# Shaping a minibinder against a Pedobacter lectin-domain protein

The target is a bulb-type lectin domain-containing protein from Pedobacter, and the sequence shown may be one domain of it. The site combines the chain's last strand with nearby loops, and the binder is a three-helix miniprotein of 71 residues.

Target sequence: MKKLFPSAILLGFIFFGFTPDDNITKTNTPALSKEIRHKNRLNFSILNRIPQNEAVGPYYLGATICVSNNGGYKLVLQSDYNLVLYNNYSNSALWASNTIGMNGIQRADFRYDGELYLAGGYTFWRANVPIASGSSTSFRWVLQDDGNFCRYTYNANGEQLSAIASTDTQGGRRSPHQGEIRYHF

Starting binder: DAEAARQDAEFWGLIPVLKGLKSITEEEKREVQEIVDQFYDVRDKSDKADERQELISRLQEIIETVRAREQ

Predicted structure:
């Protein structure tokens, strides 16, 4: 009757992060819309706005970084220094960076060059996923409605090409690869 | 340790080459993904150098096969 567990616990224990702090989600809301309005264009504001399910740039401790469009999943940089992907309805942690207690971490940085790292005075954790992807010119991290958090490549026209890395949380499953983000060819 | 780091760099250095191949088939892409998944299982283990080297060689063989078709 009983199925086995994948238990292989590295260091970080994945059971944490059930007490998210959501009061900083507004830091991801594009204040850019206000600035862009005084600069010129609704079209420009729309083009520069970060969709709620995407992560670009830095996010600071306590931030809810992104939320899937169906509301079912969220990614949080917690005040305990852990980066955690949650099932939003059950409060189950599906994936974590396993960086609890790394008290020099101040931010999570999702860069257009495809890097993702947790840092402060120096880098404490990296996704450590290959960047090369052929003709792509940028990368975005996307939290999907199926619960997977993926790095997609994009061409110069802003068109989405392919997912090349993920937390392996598709279908809302608990990732078998806690603490890491794996490459997908 | 140093051997594992060298093999890690060599393995991941082949991925851009594979991505640049024009005639790689979907079956060959699936084989690449299987090799990538296997590499993660041995990536950081000090006693798995032979296994890492085998996976590197399997990627190189795919590259050779596809390049031969493209000539």
């Amino acid at each position: 009757m009983k199925k086995l567990f994948p238990s292989a616990i590295l260091l970080g224990f994945i059971f944490f992060g059930f007490t998210p702090d959501d009061n900083i989600t507004k830091t991801n809301t594009p204040a850019l819309s206000k600035e862009i309005r005084h600069k010129n264009r609704l079209n420009f504001s729309i083009l520069n706005r970060i969709p709620q399910n995407e992560a670009v740039g830095p996010y600071y401790l306590g931030a809810t970084i992104c939320v899937s469009n169906n509301g079912g999943y969220k990614l949080v940089l917690q005040s305990d220094y852990n980066l955690v992907l949650y099932n939003n309805y059950s409060n189950s942690a599906l994936w974590a960076s396993n960086t609890i207690g790394m008290n020099g971490i101040q931010r999570a940085d999702f860069r257009y060059d495809g890097e993702l790292y947790l840092a402060g005075g120096y880098t404490f954790w990296r996704a450590n996923v290959p960047i090369a992807s052929g003709s792509s010119t940028s990368f975005r991290w996307v939290l999907q409605d199926d619960g997977n958090f993926c790095r997609y490549t994009y061409n110069a026209n802003g068109e989405q090409l392919s997912a090349i890395a993920s937390t392996d949380t598709q279908g809302g499953r608990r990732s078998p690869h806690q603490g890491e983000i794996r490459y997908h060819f | 340790d140093a051997e594992a780091a060298r093999q890690d760099a060599e393995f991941w250095g082949l991925i851009p080459v594979l991505k640049g191949l024009k005639s790689i088939t979907e079956e060959e892409k699936r084989e690449v993904q299987e090799i990538v998944d296997q590499f993660y299982d041995v990536r950081d283990k000090s006693d798995k150098a032979d296994e890492r080297q085998e996976l590197i060689s399997r990627l190189q063989e795919i590259i050779e096969t596809v390049r031969a078709r493209e000539q």

Every structure and every change in binding here is computed, not measured.

At the start, the binder's I15, L18, K19, I24, K29 and V32 gather around the target's terminal F185. Binder W12 lies against target P130 and Y183, and I15 also touches Y183. On helix 2, Q33 rests on target H184 and hydrogen-bonds to the F185 backbone, while Y40 rests on target R182 and bonds to the Y183 backbone.

Throughout, residues numbered above 100 are the target's, and the rest are the binder's. Each variant is built on the best design so far, the incumbent, and compared with it.

## I15V, P16L and D37N

How do I15V, P16L and D37N affect recognition of the target? Predicted recognition suffers badly. The smaller V15 still meets Y183 and F185, position 16 finds no lasting partner, and position 37 only grazes R182 either way. K19 even gains a hydrogen bond to S162. The contacts do not explain the loss, and the starting design stays.

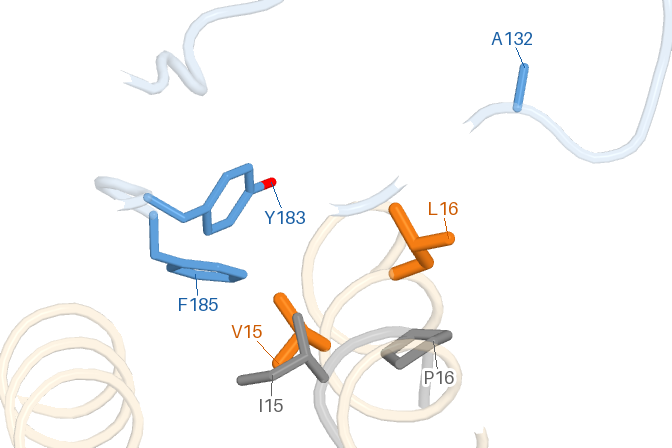
I15V and P16L near target A132, Y183 and F185, with old side chains gray, new ones orange and target residues blue. The close-ups each come from a single predicted structure, whose polar contacts are dashed; the text counts only contacts that most of the models share.

## I24K, Q33Y and Y40E

Gain, loss or no change from I24K, Q33Y and Y40E? A large predicted loss, with no reliable placement on the target. A charge replaces the loop isoleucine against F185, a bulky ring replaces the glutamine bonded to that residue's backbone, and the tyrosine on R182 disappears. Any of these could be responsible.

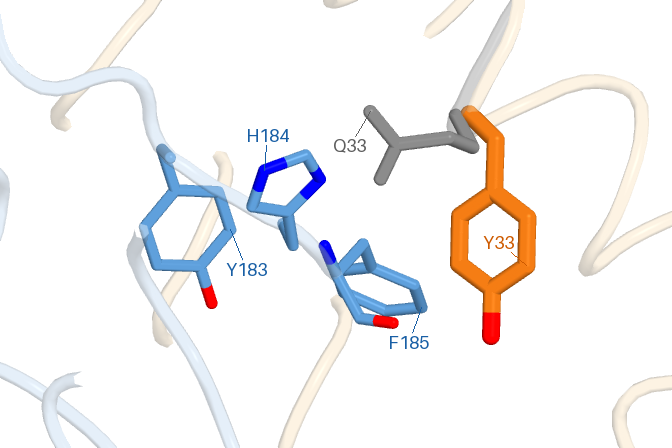
Q33Y laid onto the earlier pose, beside target Y183, H184 and F185.

## D8E, V36I and Q53A

Does the variant with D8E, V36I and Q53A gain or lose affinity? It gains predicted affinity. On helix 2, V36 hardly reaches Y183, whereas isoleucine, one carbon larger, settles against it. Positions 8 and 53 make no stable contact before or after, so better hydrophobic packing at 36 is a plausible explanation, though it is not tested alone. All three mutations enter the incumbent.

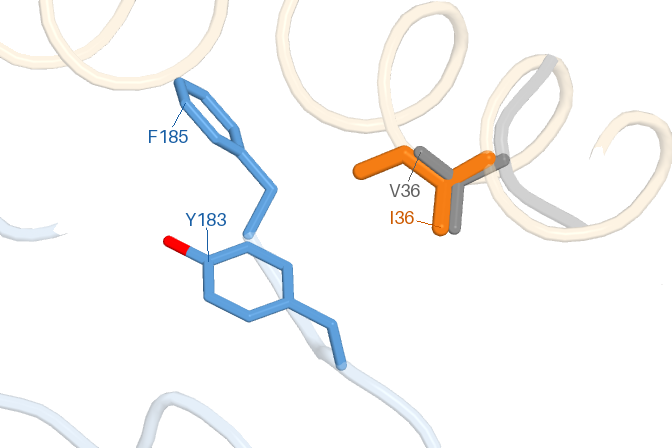
V36I with target Y183 and F185.

## K29Y, V32Y and I36Y

What happens to recognition with K29Y, V32Y and I36Y? It is predicted to fall sharply. In the incumbent, K29 and V32 touch F185 and I36 touches Y183, but this variant has no trustworthy bound arrangement. Three tyrosines along one face of helix 2 probably crowd the space that the target's own rings need.

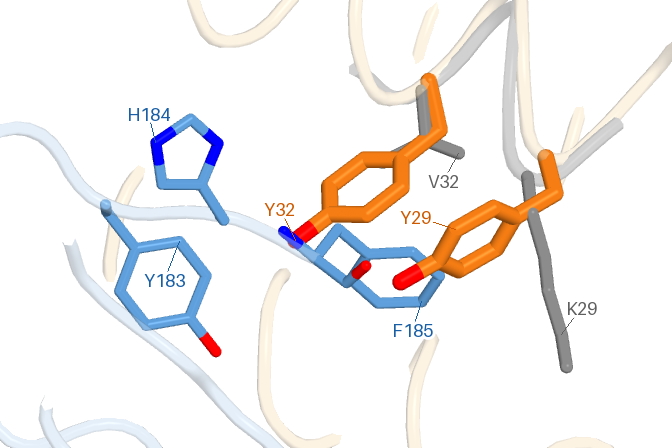
K29Y and V32Y overlaid on the earlier pose, with target Y183, H184 and F185.

## E8N, I15L, D41E and R67E

Is there a gain or a loss from E8N, I15L, D41E and R67E? A heavy computed loss. The longer E41 forms a salt bridge with R182, which D41 only brushes, but L15 keeps Y183 and loses F185. Positions 8 and 67 stay unengaged. Side-chain shape at 15 may therefore matter more than the added charge pair.

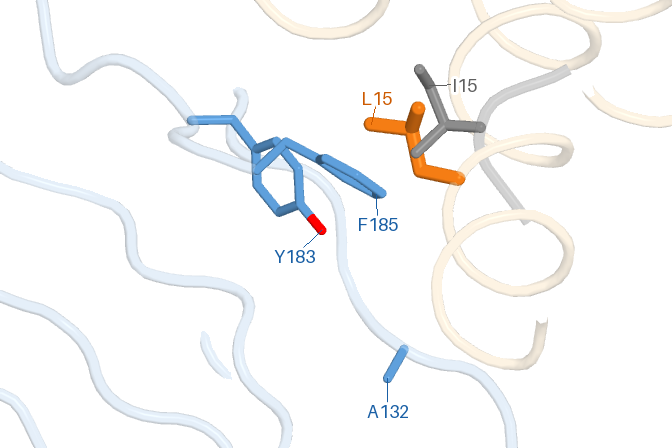
I15L beside target A132, Y183 and F185.

## E8S, I15S, V32D and R43L

Does affinity rise or fall with E8S, I15S, V32D and R43L? Modelled affinity falls steeply, and no convincing complex emerges. E8 and R43 have little contact to lose, but I15 and V32 both line the hollow around F185. Serine offers less hydrophobic surface, and burying aspartate against a phenyl ring is likely to be costly.

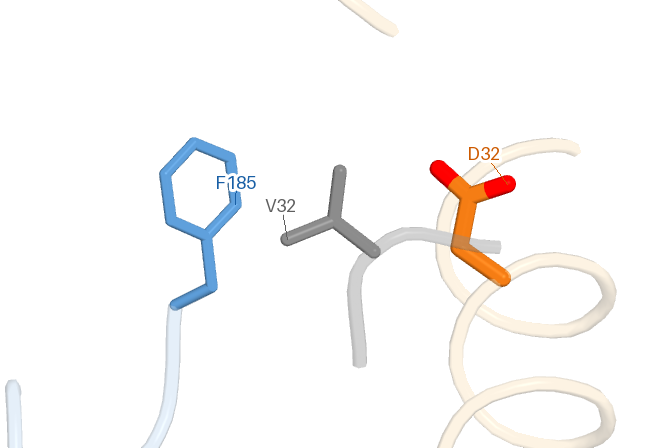
V32D placed on the earlier pose, next to target F185.

## E8Q, Q33F and R43E

How well does the binder recognise its target after E8Q, Q33F and R43E? Far less well, in a prediction that leaves its position uncertain. The incumbent's Q33 hydrogen-bonds to the backbone of Y183 and F185, which a phenylalanine side chain cannot do. That may explain the drop, although reversing the charge at 43, near N128, could contribute.

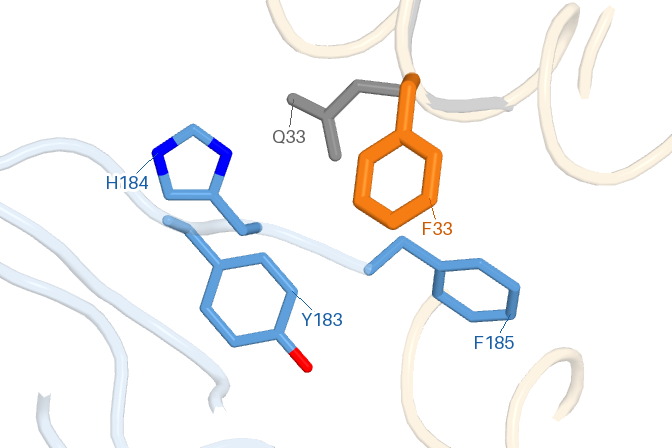
Q33F superimposed on the earlier pose, with target Y183, H184 and F185.

## I15L, L18V, I24V and D37T

Gain or loss from I15L, L18V, I24V and D37T? A large modelled loss, without a dependable pose. D37 only skims R182, but the other three original residues all touch F185. Their replacements remain hydrophobic while changing in branching or size, which suggests that this pocket needs a particular shape as well as a greasy lining.

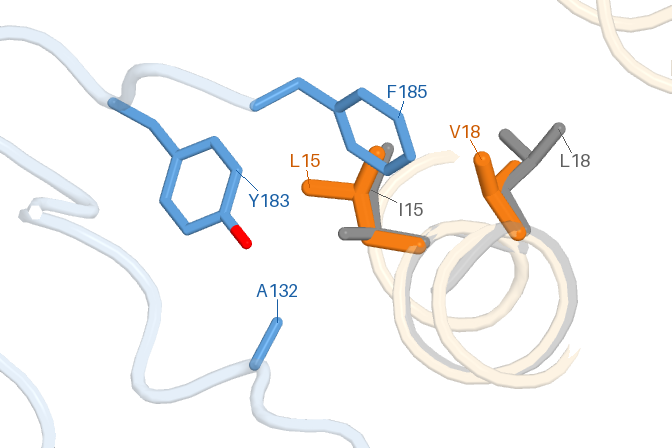
I15L and L18V on the earlier pose, near target A132, Y183 and F185.

## I15L, P16T, Y40L and A53E

Which way does affinity move with I15L, P16T, Y40L and A53E? Predicted affinity drops a long way, and the binder cannot be placed with confidence. In the incumbent, I15 meets Y183 and F185, P16 touches A132, and Y40 lies on R182 while bonding to the Y183 backbone. Leucine has neither tyrosine's ring nor its hydroxyl, a likely cost on top of any from helix 1.

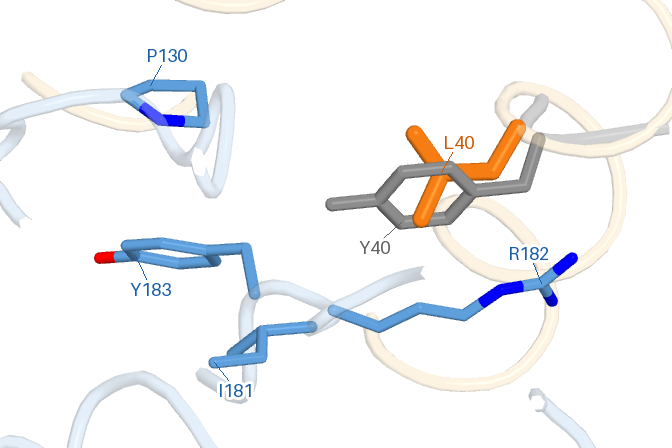
Y40L laid onto the earlier pose, among target P130, I181, R182 and Y183.

## P16G, K19P, Y40N and R43K

What do P16G, K19P, Y40N and R43K do to recognition? It is expected to suffer greatly, and no clear binding mode appears. Glycine and a new proline may unsettle helix 1 where it meets A132 and F185, while asparagine is probably too short to stand in for Y40. The effect of R43K cannot be separated out.

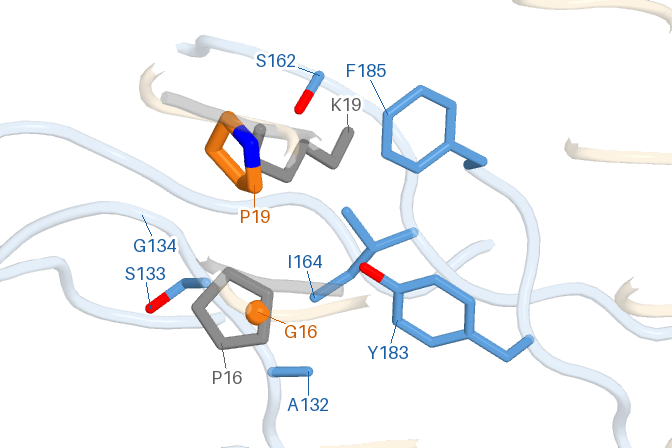
K19P and P16G on the earlier pose, with target residues including A132, S162 and F185.

## I15V, P16L and R43K

Do I15V, P16L and R43K bring a gain, a loss or neither? A large predicted loss. The binder shifts, position 16 trades A132 for P130, and V15 retains Y183 and F185. K43, like the arginine, scarcely touches N128. E8 now meets N128, and K19 reaches S162 and A163. These added contacts leave the decline unexplained.

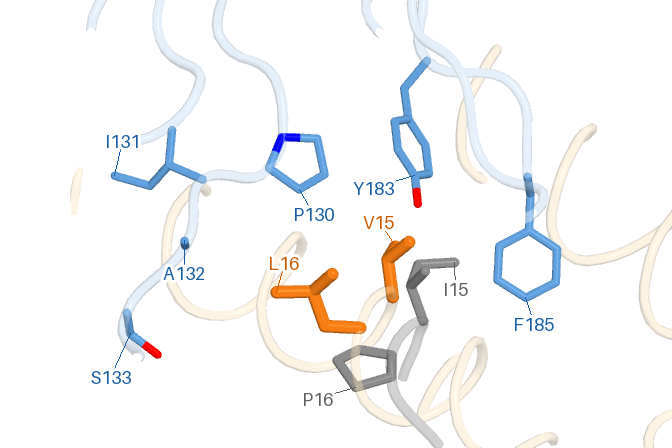
I15V and P16L with target residues including P130, A132, Y183 and F185.

## K19N, Y40K and R43Y

Is affinity gained or lost with K19N, Y40K and R43Y? Much of the computed affinity is lost, and the docking is uncertain. Asparagine lacks the long carbon chain that K19 can lay against F185. Lysine at 40 removes the ring and would put a positive charge near R182, plausibly a poor match.

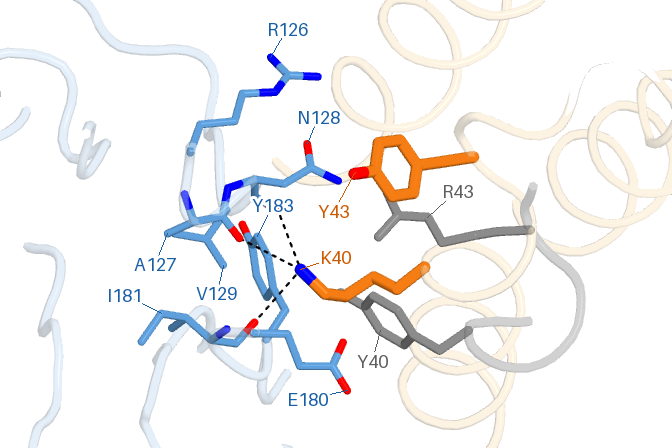
Y40K and R43Y with target residues including N128, E180 and Y183.

## R43K, K45P and D47E

How does recognition respond to R43K, K45P and D47E? Predicted recognition improves. Where R43 only grazes N128, the loop's K43 forms a salt bridge with E180, despite the like charge of R182 nearby. The pose shifts: E8 hydrogen-bonds to N128, W12 rests against it, and I15 reaches P130, while P16 leaves A132.

P45 and E47, early in helix 3, make no lasting target contact but may help position the loop. Since R43K also occurs in two much poorer variants, its context probably matters. All three mutations carry forward.

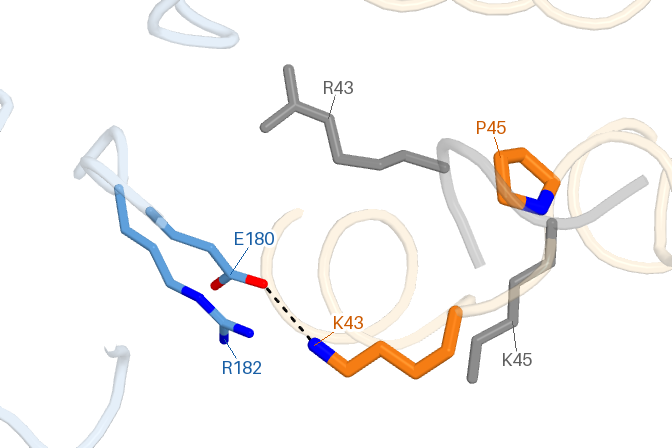
R43K and K45P near target E180 and R182, with the old binder laid onto the new pose.

## V17E, D37N and A68E

Gain, loss or no change with V17E, D37N and A68E? A steep predicted loss, with no credible pose. In this incumbent D37 forms a salt bridge with R182, which neutral asparagine cannot preserve. V17 and A68 have no regular target partner, though glutamate at either position might disturb the binder's own fold.

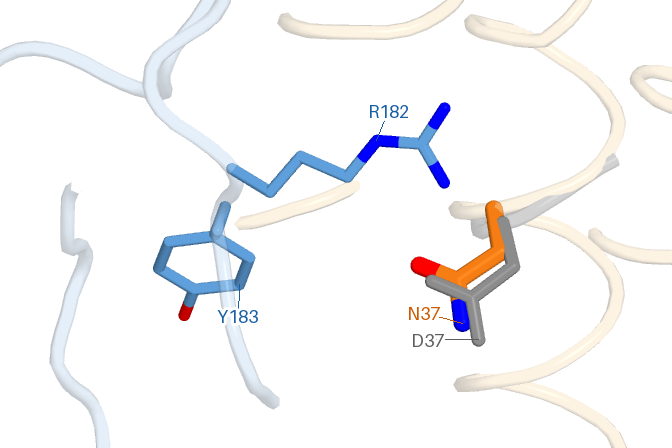
D37N overlaid on the earlier pose, beside target R182 and Y183.

## E8S, K43R and A68E

Does the variant with E8S, K43R and A68E gain or lose affinity? It loses a great deal of predicted affinity. R43 keeps the bridge to E180, and position 68 remains unengaged, but S8 loses the hydrogen bond to N128. W12's packing on N128, Y40's bond to its backbone and I15's contact with P130 also go. Loosening along this target loop may account for the result.

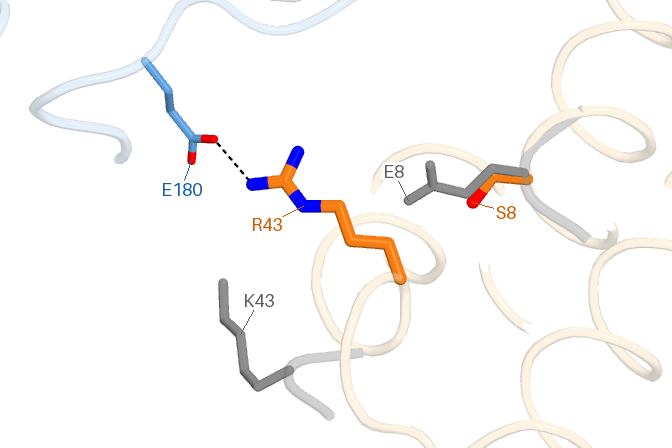
K43R and E8S with target E180, the old binder laid onto the new pose.

## E8Q, G13S, P16I and S46K

What is the effect of E8Q, G13S, P16I and S46K on recognition? Modelled recognition improves. Q8 keeps the hydrogen bond to N128 and also nestles against it. I16 reaches P130, which I15 gives up, and K19 adds contact with A163. S13 and K46 have no steady partner on the target. Replacing glycine and proline may also stabilise helix 1, but no single mutation can take the credit. All four join the incumbent.

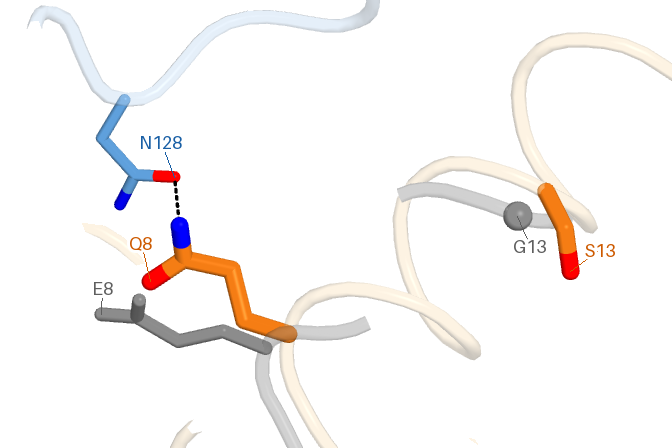
E8Q and G13S with target N128.

## I15T, Y40V and K43L

A gain or a loss from I15T, Y40V and K43L? A large computed loss, and the binder's placement is unresolved. Y40 by now touches N128 and R182 and bonds to the backbones of N128 and Y183, a span that valine is unlikely to cover. Leucine cannot form K43's bridge to E180, and threonine brings polarity to where I15 meets the target's rings.

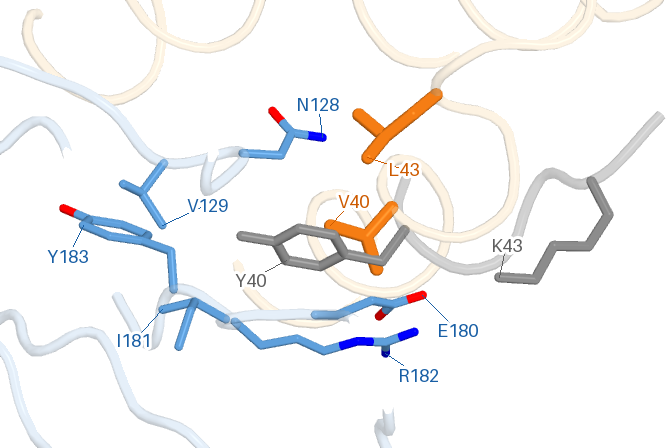
Y40V and K43L on the earlier pose, with target residues including N128, E180, R182 and Y183.

## W12V, K29E, I36F and Y40F

Does affinity go up or down with W12V, K29E, I36F and Y40F? Predicted affinity goes far down, with no reliable complex. Valine can hardly replace W12's spread over N128, V129, P130 and Y183, and F40 lacks the hydroxyl that presumably makes Y40's backbone bonds. Charge reversal beside F185 and extra bulk at 36 may add to the cost.

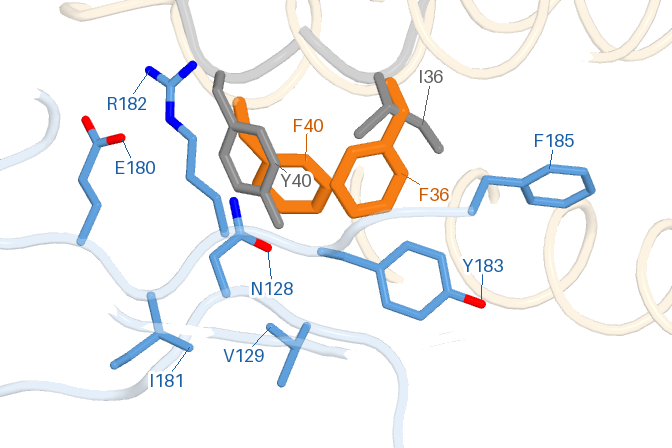
Y40F and I36F on the earlier pose, with target residues including N128, R182, Y183 and F185.

## The resulting design and what the target favors

The best design carries D8Q, G13S, P16I, V36I, R43K, K45P, S46K, D47E and Q53A, and its predicted binding is far better than that of the start.

Final binder: DAEAARQQAEFWSLIIVLKGLKSITEEEKREVQEIIDQFYDVKDPKEKADERAELISRLQEIIETVRAREQ

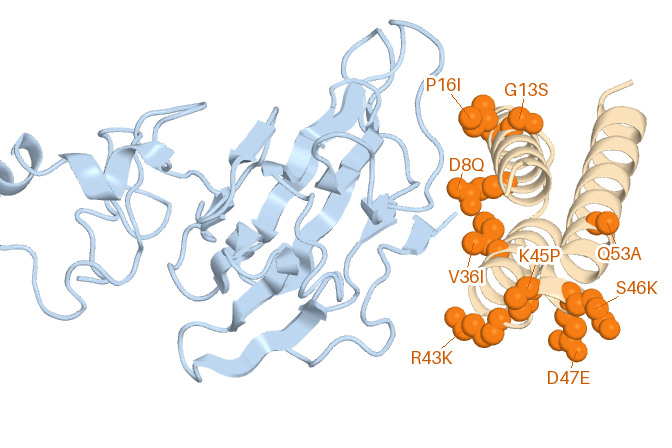
The final complex, with the target pale blue, the binder pale orange and side chains that differ from the start as orange spheres.

Because mutations always come in groups, preferences at single positions are inferences. The predictions favor a closely fitted hydrophobic pocket for target Y183 and F185, built from binder I15, L18, I24, V32 and I36 and the long side chains of K19 and K29. Around it, they favor tryptophan at 12 for broad packing, and glutamine at 33 and tyrosine at 40 for hydrogen bonds to the target backbone.

At the rim, the favored design has glutamine at 8 against target N128, isoleucine at 16 against P130, acidic residues at 37 and 41 near R182, and lysine at 43 paired with E180. The predictions disfavor combinations that shrink, rebranch or add polarity to the pocket lining, crowd helix 2 with new aromatic rings, or replace Y40. An extra salt bridge or hydrogen bond elsewhere does not by itself signal better predicted binding.